Antibody mutations against a DUF3168 protein

A site that mixes an aromatic ring and aliphatic side chains with acids, bases and loop backbone poses an awkward problem: a binder must cover the greasy parts without stranding polar groups away from water. Here that site belonged to the DUF3168 domain-containing protein from Nocardioides simplex, and the binder was an antibody Fv. All structures and changes in binding were computed, and none was measured.

Target sequence: MVDERVHRDVIVGLLTAAGLVDSAAKPIVFDYGNVPGADGNAGTLPPIHLLLTVERRAAGVFRAGRAGVSGWRITLRGVGRTVDEARWALNKATGALDEQNLLIGGKTSTPVTFNISQAISKDDGRFSGLVAWTYAL

Starting Fv: VH: EVQLQQSGAELVKPGASVKLSCKASGYTFTQYSMHWVKQRPGRGLEWIGRINPDDGDTKYNLKFKSKATLTVDKPSSTAYMQLSSLTSEDSAVYYCARKHIVADDAMDYWGQGTTLTVSS VL: QAVVTQESALTTSPGETVTLTCRSSTGALGDEYSVNWVQEKPRHLFTGLIGGDGKRVPGVPARFSGSLIGNKAALTITGAQTEDEAIYFCALVNFSSAVFGGGTKLTVL

Here is the predicted structure of the unmutated complex.
Amino acid sequence: MVDERVHRDVIVGLLTAAGLVDSAAKPIVFDYGNVPGADGNAGTLPPIHLLLTVERRAAGVFRAGRAGVSGWRITLRGVGRTVDEARWALNKATGALDEQNLLIGGKTSTPVTFNISQAISKDDGRFSGLVAWTYAL
Amino acid sequence: EVQLQQSGAELVKPGASVKLSCKASGYTFTQYSMHWVKQRPGRGLEWIGRINPDDGDTKYNLKFKSKATLTVDKPSSTAYMQLSSLTSEDSAVYYCARKHIVADDAMDYWGQGTTLTVSS
Amino acid sequence: QAVVTQESALTTSPGETVTLTCRSSTGALGDEYSVNWVQEKPRHLFTGLIGGDGKRVPGVPARFSGSLIGNKAALTITGAQTEDEAIYFCALVNFSSAVFGGGTKLTVL
């Protein structure tokens, strides 16, 4: 699971460099365990934010047939007070990730490729949508 | 330090067009929306629209959609507002103001205003 | 479009606590909009005071505070000073629009 955290940190770095930060240059991208104001975490969740999951795909996914190459998935849920806010967040993240080759632990991944999306919908007074990508490393 | 420096006063005839500028300095231009606001005496403030310099996205108050055109020049960190088909109703002071694109903070810095006079 | 209503004028004295209010015709404060407070001093000097997060802009005196309950926002000046004489606007701002109130002229005598 150290590998998943290294993947996560690289991805957050790209999203942060693309401008997905607040006015104090702090990330507005959070994984589930680090959501501000939830599960004992300090701070207040900004109204525009992204929820990130990075996970290894099921066993047996190979590229080039080499041992030690795994499939990976990035999932982002973009949240806003309006549809336009959620869409902006997801579009910004897409621009930062789509077709990028990730450098993780000295190794270069295959391009980050669109996988699936969910349309933006309203729940509990907020709008959110989801986009996912895959890559191999 | 953050500064928004607006262009100088304009005196123009009805029917003409004018292009007002707002030069930003002291911050990352692409992380803040630029908003444009009209002020006439006794009439308060009217929001005209905003532009995100990052992607060029614009939003307009419906009242101004056929009047104003917002653009940016990223290399010079300058926002522009063109006003077309000028009438005496367009005589006002016009301000630019910044707001962070995603943060829930203030419209903290404003330009000094540009006075536009439309007179025959 | 939402109509934003503010008191047209208020008078206070140095050292007094004064509260300016901002009310939306739609009752949608905080859900869809960030509430902003802006000060206009003579010669068209505009500065932001407090954003939707309730925090003061750096350099704004601690006597200024903002609150939001339902469809009503408030700007409170605790211990008003003569230099606080100004026009105060609230604005409802989101990604797609902004709506300004009519402004409150605060006189400090």

HC and LC mark the antibody's heavy and light chains, numbered sequentially along each; residues without a prefix are the target's. Each step mutated the template, meaning the best design so far, and was compared with it.

1. LC Y33W was predicted to be neutral. The CDR-L1 tyrosine had only grazed R81, and tryptophan found no lasting partner, so the larger ring apparently had nothing to cover. The template stayed the same.

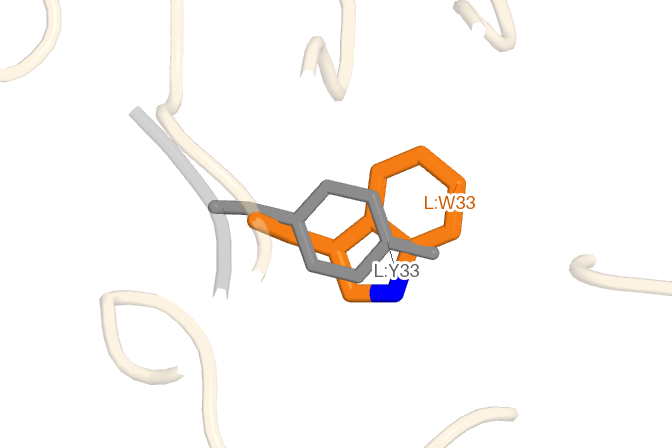
LC Y33W, with the old side chain gray and the new one orange; target residues, otherwise blue, are too distant to appear. In every panel, a dashed line is a polar contact in that particular model; some don't hold up in repeat predictions, and the text doesn't count them.

2. HC D54S + HC D105R was predicted to be strongly deleterious and was discarded. HC D54 in CDR-H2 had formed a salt bridge with K92, and HC D105 in CDR-H3 a hydrogen bond to S23. The mutant could not be placed reliably on the target. Losing both carboxylates was a plausible cause, though their effects could not be separated.

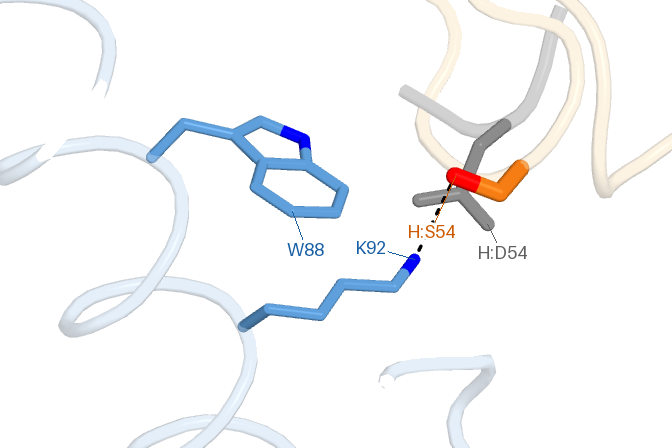
HC D54S beside target W88 and K92.

3. For HC Y32S + LC D31Y, the prediction was strongly deleterious. Serine lost the CDR-H1 tyrosine's faint contact with S23. The new CDR-L1 tyrosine lay against G125 and hydrogen-bonded to its backbone, whereas aspartate had only skimmed R81. These contacts did not explain so large a penalty, and the pair was dropped.

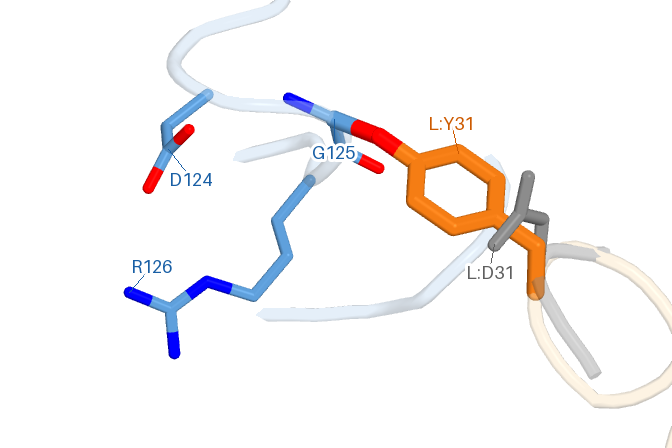
LC D31Y with target D124, G125 and R126.

4. HC A103S + LC F95L was predicted to be beneficial and became the template. In CDR-H3, alanine had brushed D22 and S23, while serine hydrogen-bonded to both the backbone and side chain of S23. In CDR-L3, leucine gave up phenylalanine's contact with D84, stayed against E85 and W88, and hydrogen-bonded to E85 through its own backbone. HC H100 also gained a bond to the S23 backbone, HC V102 reached D22, and LC N94 met T82. Both loops may have fitted better, but neither mutation was tested alone.

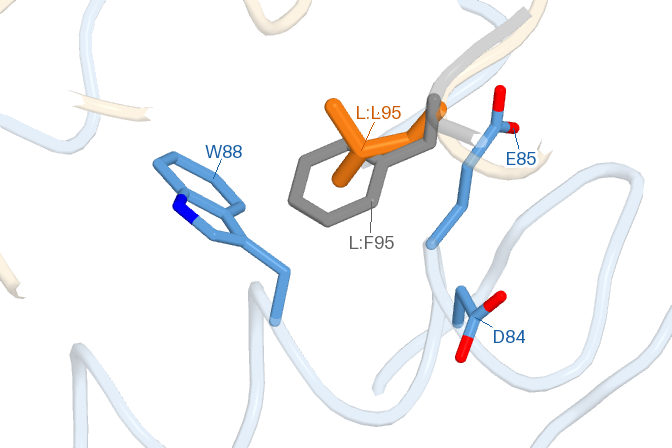
LC F95L with target D84, E85 and W88.

5. HC N52L, in CDR-H2, was predicted to be beneficial and was carried forward. Both side chains made only marginal contact with W88, while the HC V102 contact with D22 and a hydrogen bond from LC S96 to T82 disappeared. A nonpolar neighbour may have suited the indole better than an amide, but the contacts did not account for the gain.

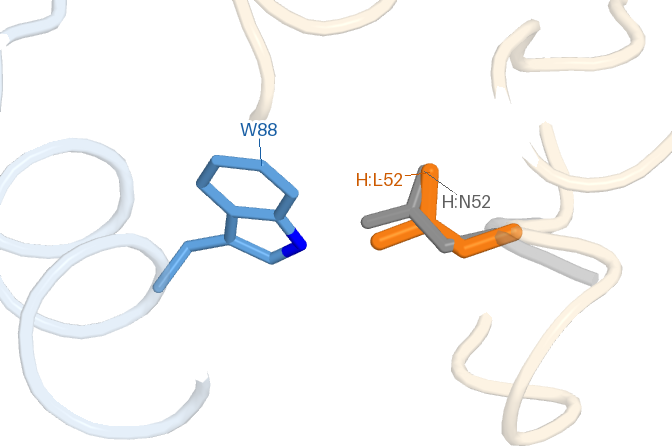
HC N52L near target W88.

6. LC N94E + LC L95R was rejected, its predicted effect being strongly deleterious. Glutamate lost asparagine's contact with T82, and arginine touched T82 in place of leucine's partners, E85 and W88. The binding pose moved, separating HC D104 from P47 and R81, breaking the LC S96 bond to D84, and bringing HC D57 near the similarly charged D84. This stretch of CDR-L3 seemingly could not accommodate the charged pair.

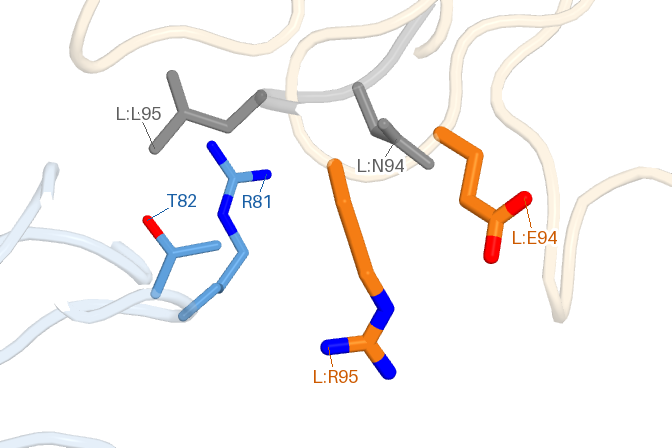
LC N94E + LC L95R with target R81 and T82, the old binder superimposed on the new pose.

7. HC V102I + LC L95F was predicted to be deleterious and was not kept. In CDR-H3, isoleucine retained I28 and W88 but exchanged I48 for L20. Restoring phenylalanine recovered the D84 contact and removed the backbone hydrogen bond to E85. Extra bulk at either position could have spoiled the fit around W88.

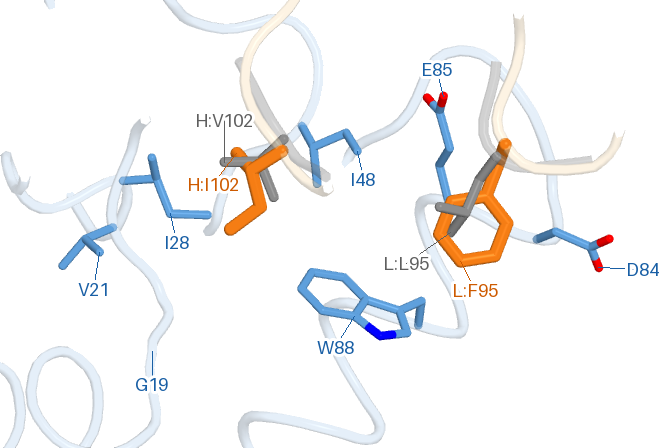
HC V102I + LC L95F among target residues including I28, I48, D84, E85 and W88.

8. HC V102T + LC G54N, predicted to be beneficial, gave the next template. Threonine, shaped like valine but bearing a hydroxyl, stayed against I28, I48 and W88. It added a hydrogen bond to the V21 backbone and a main-chain bond with I48, although HC S103 lost its bonds to S23. LC position 54, in CDR-L2, made no persistent contact before or after. Threonine thus offered the more visible explanation, without being isolated as the cause.

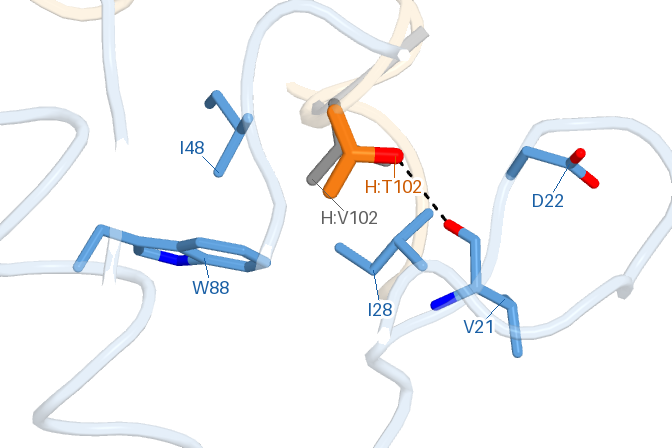
HC V102T with target V21, D22, I28, I48 and W88.

9. A strongly deleterious effect was predicted for HC I101L + HC T102K, leaving the template unchanged. Leucine rested against W88 as isoleucine had. Lysine kept I28 and W88 and bonded to the G19 backbone, but lost threonine's interactions with V21 and I48. A long, charged side chain probably suited this hydrophobic patch poorly, though leucine may have contributed.

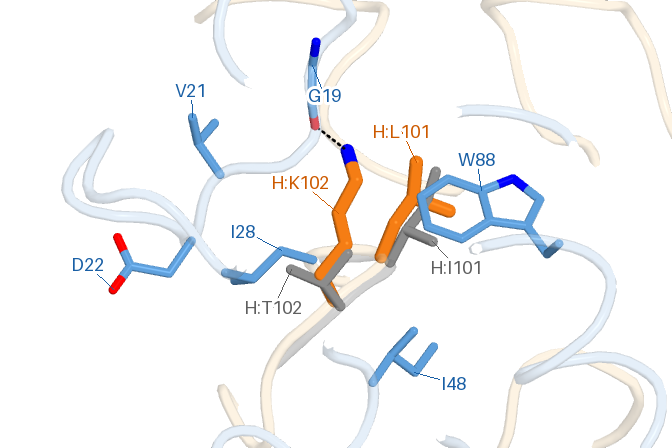
HC I101L + HC T102K with target G19, V21, I28, I48 and W88.

10. HC Y32D + HC K59N was predicted to be deleterious and was set aside. Neither new residue held a contact, so both the slight touch on S23 and the CDR-H2 salt bridge to D84 vanished. HC S103 regained its bond to the S23 backbone, while HC T102 lost its main-chain bond with I48. The missing charge pair was a reasonable suspect, since asparagine is short and neutral.

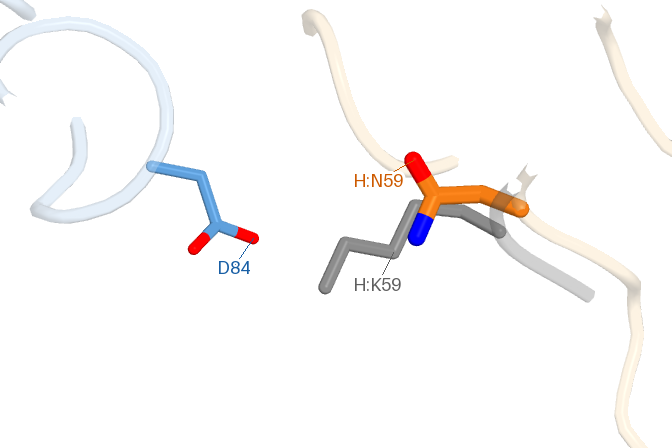
HC K59N beside target D84.

11. With HC I101L + LC S34Y, the predicted result was deleterious. Leucine again maintained the W88 contact. Where the CDR-L1 serine had scarcely reached R81, tyrosine lay against P47, R81 and E85 and hydrogen-bonded to E85. However, HC T102 lost its main-chain bond with I48. Either the added ring or leucine's different branching might have disturbed CDR-H3, and neither was retained.

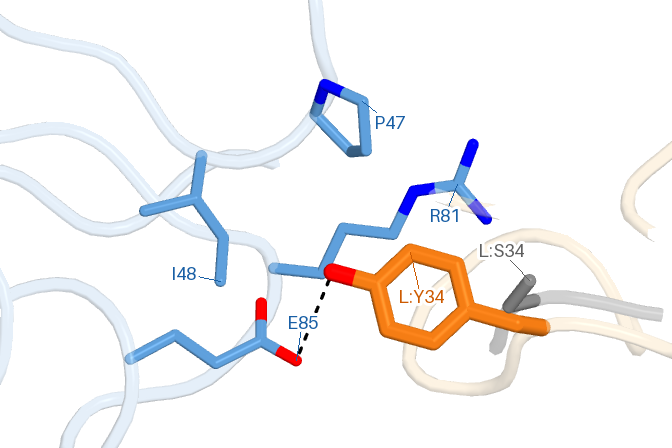
LC S34Y with target P47, I48, R81 and E85.

12. HC Y32F + LC D31L was predicted to be deleterious, so the template stood. Phenylalanine lost tyrosine's glancing contact with S23, and leucine still grazed R81 but no longer G125. Such small changes explained little. Every replacement of HC Y32 had accompanied a poorer prediction, though always alongside another mutation.

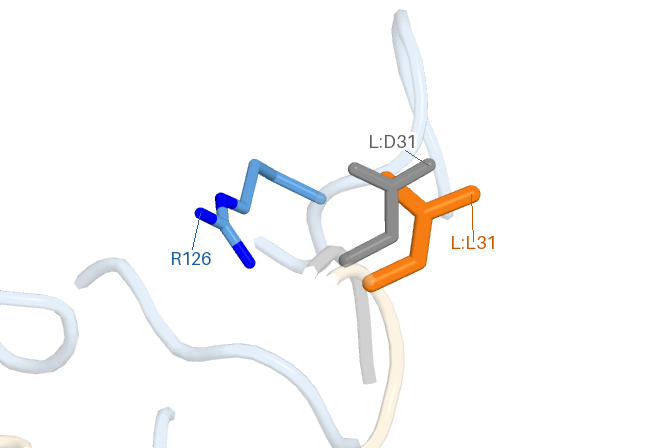
LC D31L near target R126.

13. HC T102A + LC S96T was predicted to be beneficial and was adopted. Alanine kept I28 and W88 while giving up V21 and I48, which suggested that threonine's hydrogen bonds there were dispensable. In CDR-L3, LC T96 preserved serine's bond to D84 and both hydrogen-bonded to and nestled against T82. Its added methyl may have filled space and oriented the hydroxyl, but the gain belonged to the pair.

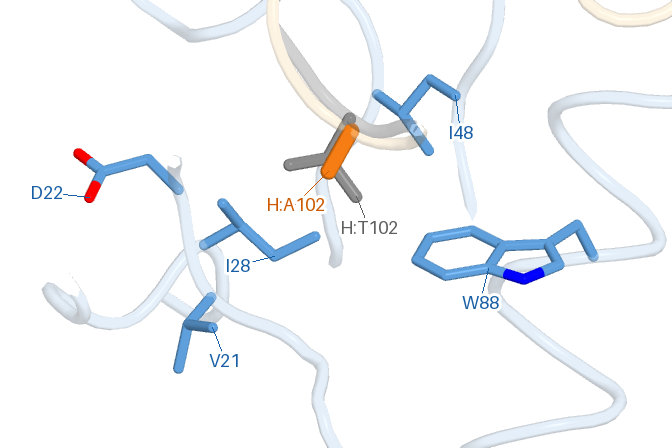
HC T102A with target V21, D22, I28, I48 and W88.

14. The prediction for LC Y33R was deleterious, and it was dropped. Arginine, like tyrosine, made only fleeting contact with R81. Since uncharged tryptophan had been tolerated here, repulsion between positive charges was a possible reason.

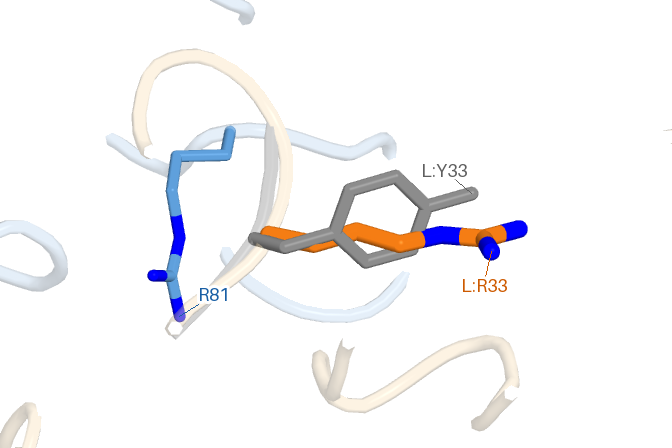
LC Y33R near target R81.

The best design came from step 13 and carried HC N52L + HC V102A + HC A103S + LC G54N + LC F95L + LC S96T. Its predicted binding was far better than that of the starting Fv, and its interface was modelled with confidence.

Final Fv: VH: EVQLQQSGAELVKPGASVKLSCKASGYTFTQYSMHWVKQRPGRGLEWIGRILPDDGDTKYNLKFKSKATLTVDKPSSTAYMQLSSLTSEDSAVYYCARKHIASDDAMDYWGQGTTLTVSS VL: QAVVTQESALTTSPGETVTLTCRSSTGALGDEYSVNWVQEKPRHLFTGLIGGDNKRVPGVPARFSGSLIGNKAALTITGAQTEDEAIYFCALVNLTSAVFGGGTKLTVL

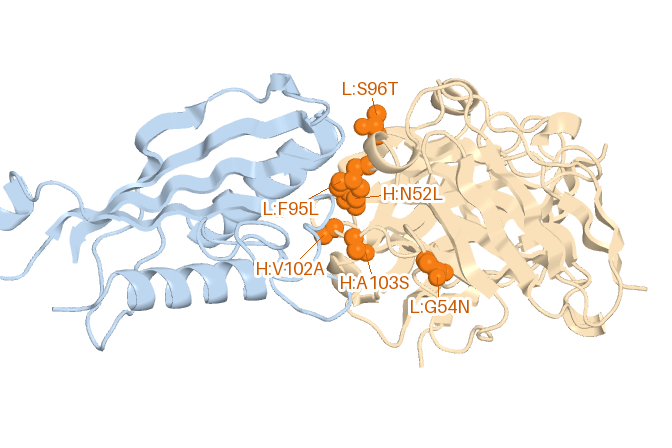
The final complex, with the target pale blue, the binder pale orange and the mutated side chains as orange spheres.

Overall, the predictions favored modest aliphatic side chains around target W88: isoleucine at HC 101, leucine at LC 95 and, at the fringe, leucine at HC 52, the only gain traced to a single mutation. HC 102, facing I28 and W88, did best in designs with a small residue, alanine or threonine.

Around that core, the favored designs kept an acid at HC 54 for K92 and a base at HC 59 for D84. HC H100 and HC D105 supplied hydrogen bonds to S23, LC N94 touched T82, and the small, hydroxyl-bearing LC T96 engaged T82 and D84. HC D104 stayed against P47, although its initial salt bridge to R81 was absent from the final model.

The predictions disfavored designs that removed the partners of K92 or D84, put long charged residues at HC 102 or LC 95, or placed arginine near R81. New CDR-L1 tyrosines added contacts without improving their designs. Most of this evidence came from paired mutations, so it applied more firmly to the combinations than to any one residue.